The binder site on TusD, a gammaproteobacterial sulfurtransferase complex subunit, spanned a leucine-rich helical face, the neighbouring strands and several loops, including the one near the C-terminus. It offered aliphatic side chains interspersed with hydroxyls, charged groups and exposed backbone. All structures and changes in binding described here were computed, not measured.

Target sequence: MKYALLVLAPPGSASYSALHFARAALERGHSIERVFFLDDGVNNGLDTTVPPQGERDIPALWGAFARETGVELVLCVSSAVRRGLLDATEAQRHEKPGPTVTEGFTIGGLGLLLEASVASDRVLTFGGQA

Starting 93-residue minibinder: SSPEEEAKEQIRHILEQAIVYFKDMKEKEPGLTEQDKARIDEMIEALEKARGGNMAAITEEAIQKLPESLRHVIRKMLLEIEDVLEELEKALQ

In silico complex, binder last:
């Protein structure tokens, strides 16, 4: 089965559950077309945060996942820029000191969520308001 | 073409994408009730009216009744439309 994942929650239990699901699905021979991060979910791509002692470094875990598996991780551009997530291109465009995005993530438009949903059998949502 | 026509075409494109996405998610998001599917259909109809020029057809009441993931997506698409309109205002100054 091919999945697209939509992550609405910042680093925390819902984001970790999405990562755990993605690893388990790949281990069982399924595929992940794309993981798309929207609203507060884009904070999973921040390279500049430091987790409290004893807590997981969830952005680093997502980055490692992308490097190990080649799964595309996309931060929604309109959500990302206003939250200080910038790649080199966006940092230059907005005249900021440098990129803040964890290696393994790319910034992209909402159309990439649409494209992933069309290409997938299922779309699973993690986080957001109940 | 004029700035007005360019903005109009951009907005139509965003609304087309929204319609496709909502139709697709009705089939592909697990756990949707029949009521959820009915609310999605109402939003598709509102989006079609907005594509035809009636942006007022997309109401806050209709957005609030959607499954949560779709509320987040529609609000983001509406922000993209606002950005298009803001750029049009700048071009007309």
């Amino acid at each position: 089965m091919k999945y697209a994942l939509l992550v609405l929650a910042p680093p925390g239990s819902a984001s970790y559950s999405a990562l755990h699901f993605a690893r388990a699905a790949l281990e069982r021979g399924h595929s992940i077309e794309r993981v798309f991060f929207l609203d507060d979910g884009v904070n999973n791509g921040l390279d500049t945060t430091v987790p409290p002692q004893g807590e997981r470094d969830i952005p680093a875990l997502w980055g490692a996942f992308a490097r190990e598996t080649g799964v595309e991780l996309v931060l929604c551009v309109s959500s990302a820029v206003r939250r200080g997530l910038l790649d080199a291109t966006e940092a230059q465009r907005h005249e900021k000191p440098g990129p803040t995005v964890t290696e393994g993530f790319t910034i992209g438009g909402l159309g990439l969520l649409l494209e992933a949903s069309v290409a997938s059998d299922r779309v699973l949502t993690f986080g957001g308001q109940a | 073409s004029s700035p007005e026509e360019e903005a109009k075409e951009q907005i139509r494109h965003i609304l087309e994408q929204a319609i496709v996405y909502f139709k697709d998610m009705k089939e592909k998001e697990p756990g949707l009730t029949e009521q959820d599917k009915a609310r999605i259909d109402e939003m598709i109809e509102a989006l079609e009216k907005a594509r035809g020029g009636n942006m007022a057809a997309i109401t806050e009441e209709a957005i609030q009744k959607l499954p949560e993931s779709l509320r987040h997506v529609i609000r983001k698409m509406l922000l993209e439309i606002e950005d298009v309109l803001e750029e049009l205002e700048k071009a007309l100054q």

Each variant was made from the best design so far, termed the parent, and compared with it. Edits always refer to binder residues. The first parent was the starting design, which could not be placed reliably on the target.

Judged against the parent, His72Leu conferred essentially no change in predicted binding. It replaced a polar imidazole in helix 4 with an aliphatic side chain, but the binder's placement remained uncertain, and histidine was kept.

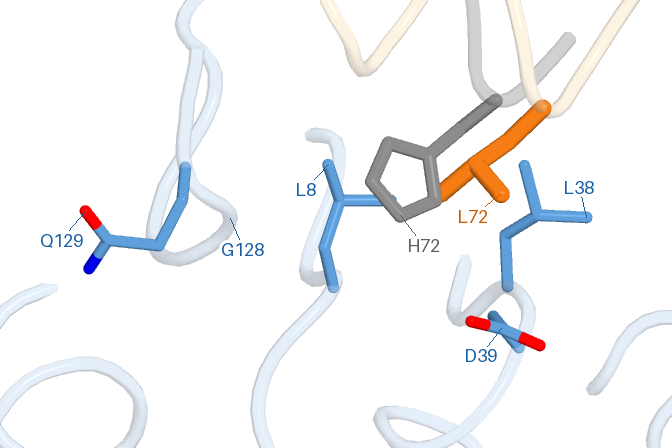
His72Leu with target Leu8, Leu38 and Asp39, showing the old side chain in gray, the new one in orange and target residues in blue. Only one of the repeated predictions is pictured each time, with dashes for its possible hydrogen bonds; the discussion ignores those that don't recur across predictions.

When Lys28Arg was put into helix 1, predicted affinity fell. The edit preserved the positive charge on a broader guanidinium group, and with neither design settling on the target, no contact could explain the loss.

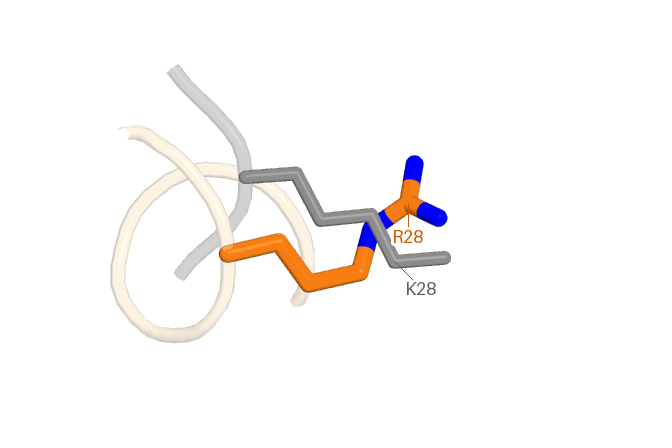
Lys28Arg, with the old binder laid onto the new pose and no target residue near enough to draw.

It seemed that Met25His was unfavorable to modelled binding. A flexible, nonpolar side chain in helix 1 became a polar ring of lower helix propensity, although the unresolved interface left the cause open.

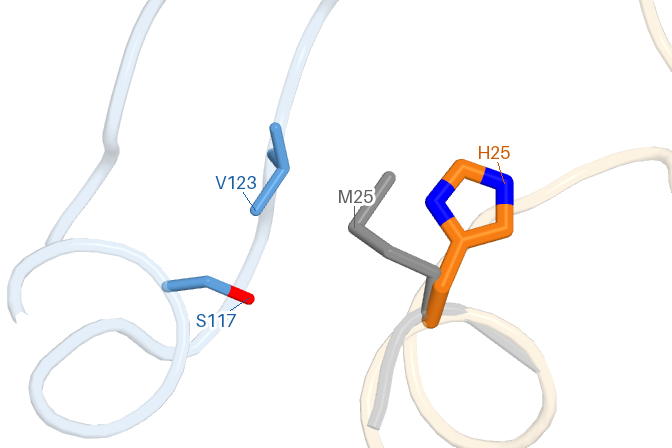
Met25His with target Ser117 and Val123.

The Glu29Lys edit decreased computed affinity. It reversed a charge in the loop after helix 1, but neither residue could be assigned a dependable partner on the target.

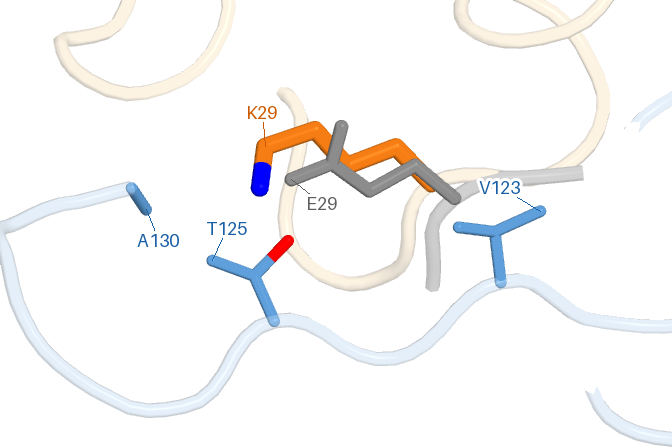
Glu29Lys with target Val123, Thr125 and Ala130.

Arg71Trp was predicted to give a poorer binder than the parent. Exchanging a charge in helix 4 for a large aromatic surface did not produce a defined binding mode.

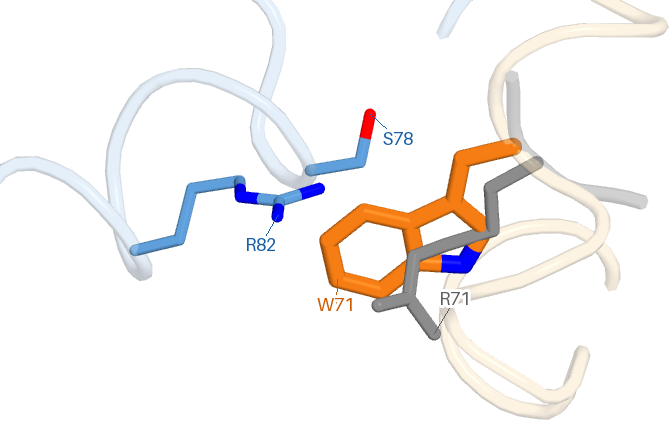
Arg71Trp with target Ser78 and Arg82, the old binder laid onto the new pose.

The modelled interface after Ser69Gly was plausibly as stable as before. Removing this small hydroxyl side chain from helix 4 left the binder's orientation unsettled, and serine was kept.

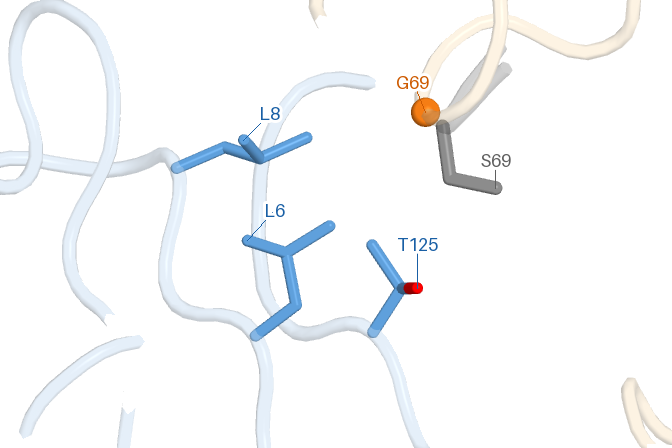
Ser69Gly with target Leu6, Leu8 and Thr125.

Relative to the parent, Tyr21Val/Val73Met conferred diminished predicted binding. An aromatic residue in helix 1 became small and β-branched, while a valine in helix 4 became longer and more flexible. No trustworthy contacts distinguished the two effects, and the starting design remained the parent.

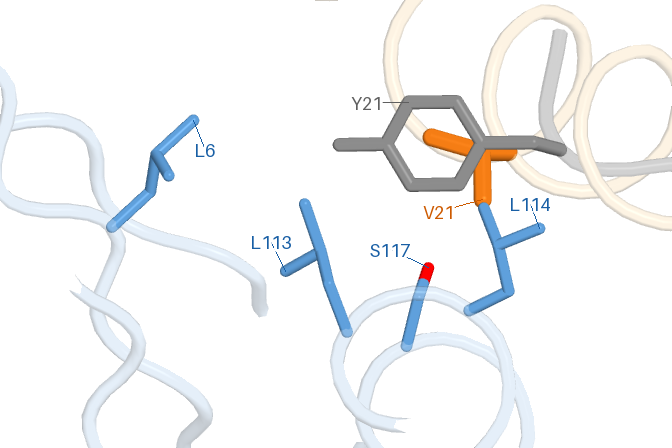
Tyr21Val with target Leu6, Leu113, Leu114 and Ser117.

When Lys76Gly was introduced, predicted affinity rose sharply, and the binder took up a well-defined position on the target. Gly76, in helix 4, only grazed target Ser78 and Leu110, so its own contacts hardly explained the gain. More plausibly, the long, charged lysine had obstructed the helix's approach, and removing it outweighed the usual cost of glycine in a helix. This variant became the parent.

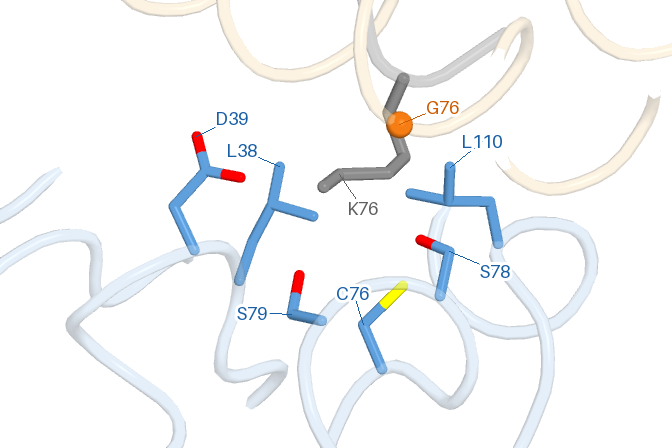
Lys76Gly with target Leu38, Asp39, Ser78 and Leu110.

Placed in this parent, Tyr21Asp/Ser69His appeared strongly unfavorable to modelled binding. Binder Tyr21 had rested against target Leu113, Leu114 and Ser117, and binder Ser69 against target Thr125, whereas the variant no longer docked convincingly. Burying a carboxylate beside leucines is costly, and histidine may have crowded the space that serine occupied, so either edit could have been responsible.

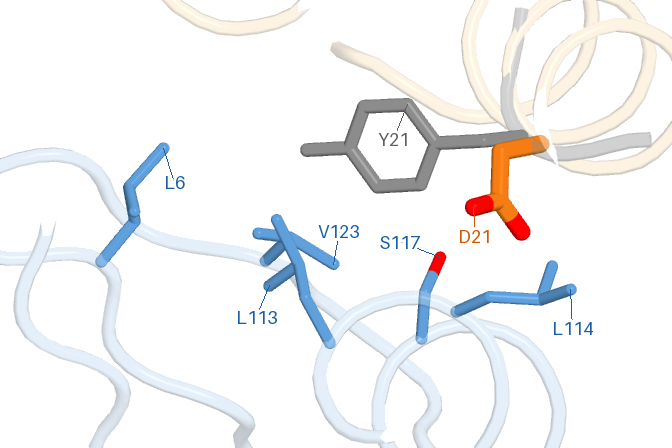
Tyr21Asp with target Leu113, Leu114 and Ser117, the variant laid onto the earlier design's pose.

Within helix 1, Tyr21Leu greatly increased computed affinity. Leucine kept the packing against target Leu113 and Leu114 but gave up Ser117. Binder Asp24 now lay against target Ser117 and Val118 and hydrogen-bonded to the latter's backbone, while binder Glu68 lost a hydrogen bond to the backbone of target Gln129. A compact aliphatic side chain probably fitted the leucine patch better than a phenol and let the next helical turn engage. The edit was carried forward.

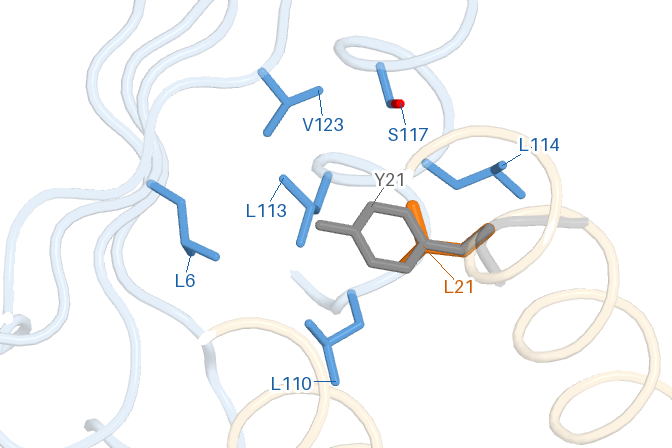
Tyr21Leu with target Leu110, Leu113, Leu114 and Ser117.

Gln17Phe/Glu29Phe was expected to make a far poorer binder than the new parent. In helix 1, Phe17 met target Leu114 as glutamine had. In the loop, Phe29 traded a hydrogen bond with target Thr125 for packing against target Val123. Binder Met25 also lost contact with that valine, and binder Lys28 lost both its backbone hydrogen bond to it and its packing against target Arg122. The losses clustered near position 29, suggesting a disturbed loop, although the pair did not isolate either edit.

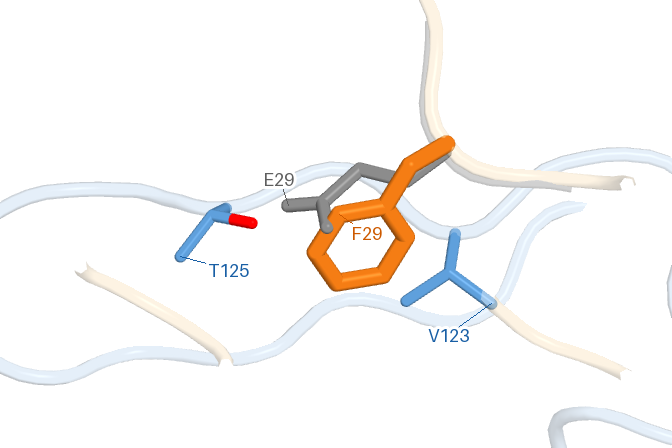
Glu29Phe with target Val123 and Thr125.

After Glu29Leu alone, the interface was predicted to be much less stable. Leucine likewise leaned on target Val123 and could not replace the hydrogen bond to target Thr125. With no accompanying edit, this implied that the polar contact was worth more here than added nonpolar packing.

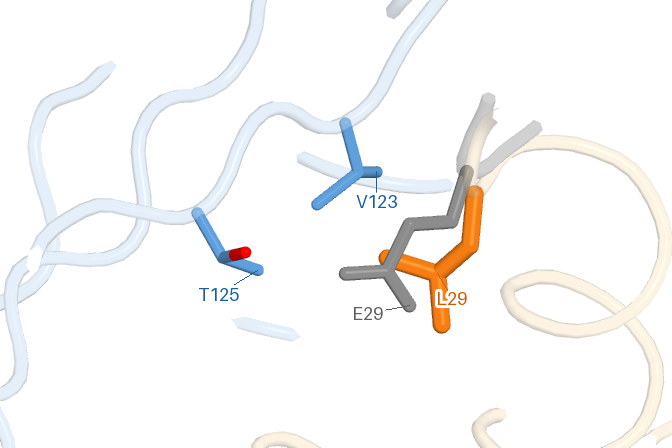
Glu29Leu with target Val123 and Thr125.

Compared with the parent, Val73Leu conferred weaker predicted binding. Valine in helix 4 had only brushed target Leu6, Leu38, Leu110 and Leu113. Leucine made fuller contact with target Leu38 and Leu113, but binder His72 parted from target Leu38 and binder Lys28 from target Arg122. Although the chemistry matched, the extra bulk may have shifted the binder enough to loosen other contacts.

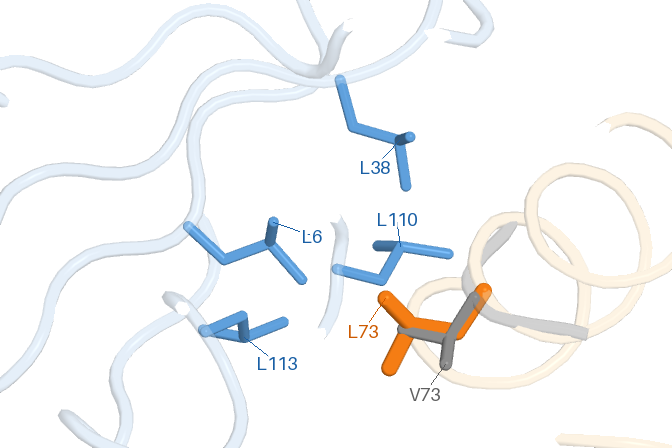
Val73Leu with target Leu6, Leu38, Leu110 and Leu113.

With Glu29Met in the binder, computed affinity fell. Methionine made only glancing contact with target Val123 and Thr125, and the hydrogen bond to the threonine disappeared. Binder Glu68 regained its bond to the backbone of target Gln129, evidently without compensating. A reach similar to glutamate's thus seemed insufficient without its polar tip.

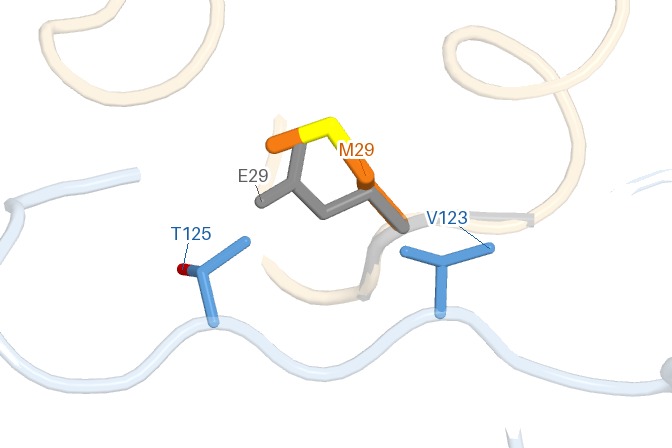
Glu29Met with target Val123 and Thr125.

It seemed that Met25Thr/Glu68Tyr was highly unfavorable to predicted binding. Binder Met25 had packed against target Val123, whereas threonine found no lasting partner. In helix 4, Tyr68 kept contact with target Leu8 and Gly128 and extended to Gln129 and Ala130, but lacked glutamate's hydrogen bond to the Gly128 backbone. Binder Asp24 also lost its bond to the backbone of target Val118, and binder Lys28 its packing against target Ser120 and Asp121. Wider coverage of the target's tail apparently did not offset a loosened helix 1, though the edits' shares were unknown.

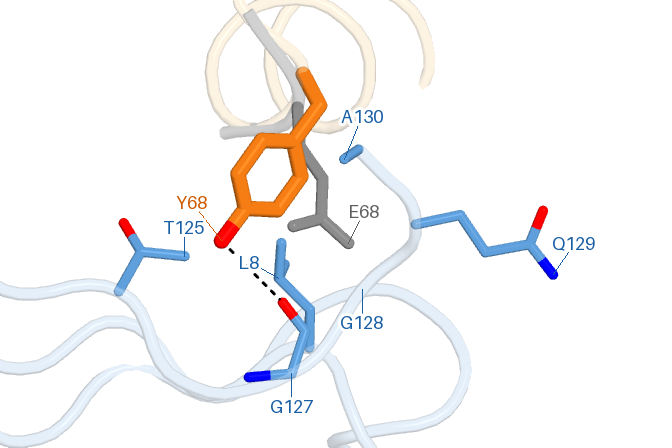
Glu68Tyr with target Leu8, Gly128, Gln129 and Ala130.

The Asp24Val/Met77Phe pair increased modelled affinity. In helix 1, Val24 stayed against target Ser117 and Val118 while giving up aspartate's hydrogen bonds to them. In helix 4, Phe77 covered target Leu110 as methionine had. Contacts lapsed between binder Met25 and target Val123 and between binder His72 and target Leu38, so the contacts alone did not explain the gain. Valine may have been cheaper to bury than a carboxylate, or the rigid ring may have suited the leucine better. Both edits entered the parent, with neither credited separately.

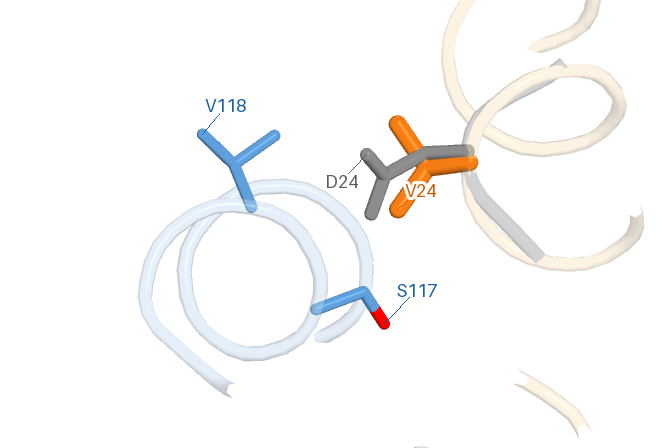
Asp24Val with target Ser117 and Val118.

Phe77Arg was predicted to yield a much poorer binder than this parent. The ring that had lain on target Leu110 gave way to a charged side chain, and the complex lost its defined arrangement. Since both methionine and phenylalanine had been accommodated, the position probably required a nonpolar residue.

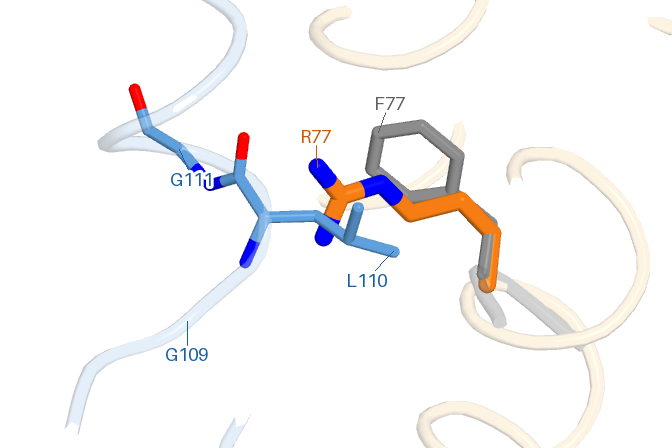
Phe77Arg with target Gly109, Leu110 and Gly111, the variant laid onto the earlier design's pose.

The computed interface after Glu29Gln was about as stable as before. Glutamine preserved the hydrogen bond to target Thr125, suggesting that a suitably placed polar group mattered more than negative charge. Glutamate and glutamine both offer an acceptor oxygen, which the lysine, phenylalanine, leucine and methionine side chains lacked. The parent was retained.

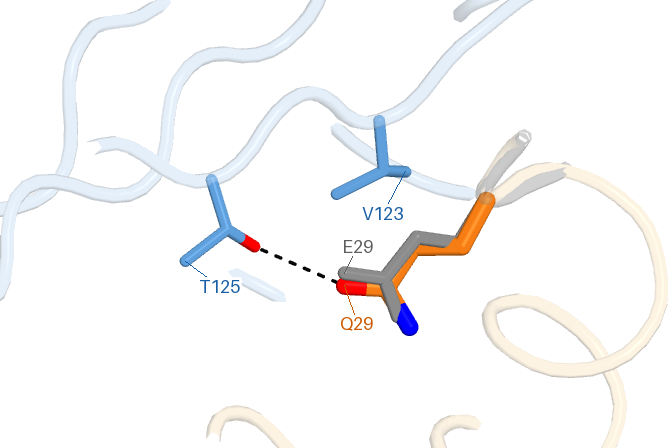
Glu29Gln with target Val123 and Thr125.

The best design overall carried Tyr21Leu/Asp24Val/Lys76Gly/Met77Phe. It had a confidently modelled interface and was predicted to bind far better than the starting design.

Final sequence: SSPEEEAKEQIRHILEQAIVLFKVMKEKEPGLTEQDKARIDEMIEALEKARGGNMAAITEEAIQKLPESLRHVIRGFLLEIEDVLEELEKALQ

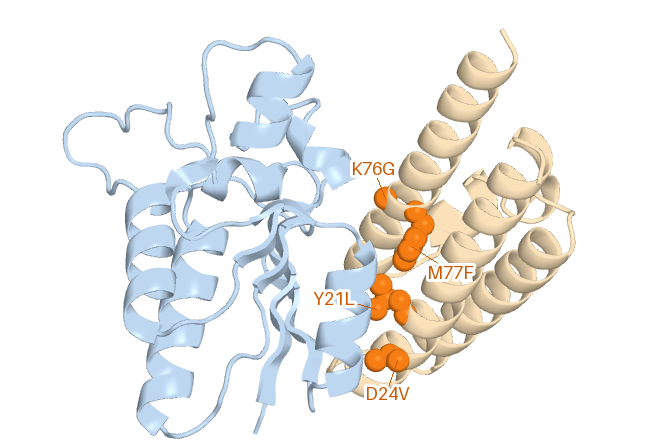
The whole final complex, with the target in pale blue, the binder in pale orange and side chains that differ from the start as orange spheres.

Taken together, the predictions favored a binder that met the target's helical face with well-sized nonpolar side chains. Leucine at binder position 21 suited target Leu113 and Leu114, with binder Gln17 and Val20 also covering the latter. Valine at 24, against target Ser117 and Val118, and phenylalanine at 77, against target Leu110, were favored as a pair. Helix 4 appeared to need clearance, with glycine strongly preferred to lysine at 76 and valine preferred to leucine at 73.

Around this core, the models favored polar contacts, most clearly glutamate or glutamine at binder position 29 for target Thr125. In the final complex, binder Lys28 hydrogen-bonded to the target backbone at Ser117, Val118, Ser120 and Val123, binder His72 to target Asp39, and binder Glu80, which was never varied, to the backbone of target Leu110. The predictions disfavored nonpolar residues at 29, added bulk at 73 and arginine at 77. On the weaker evidence of paired edits, they also argued against aspartate at 21 and against changes that loosened the hold of binder Lys28 on the target's loop and strand.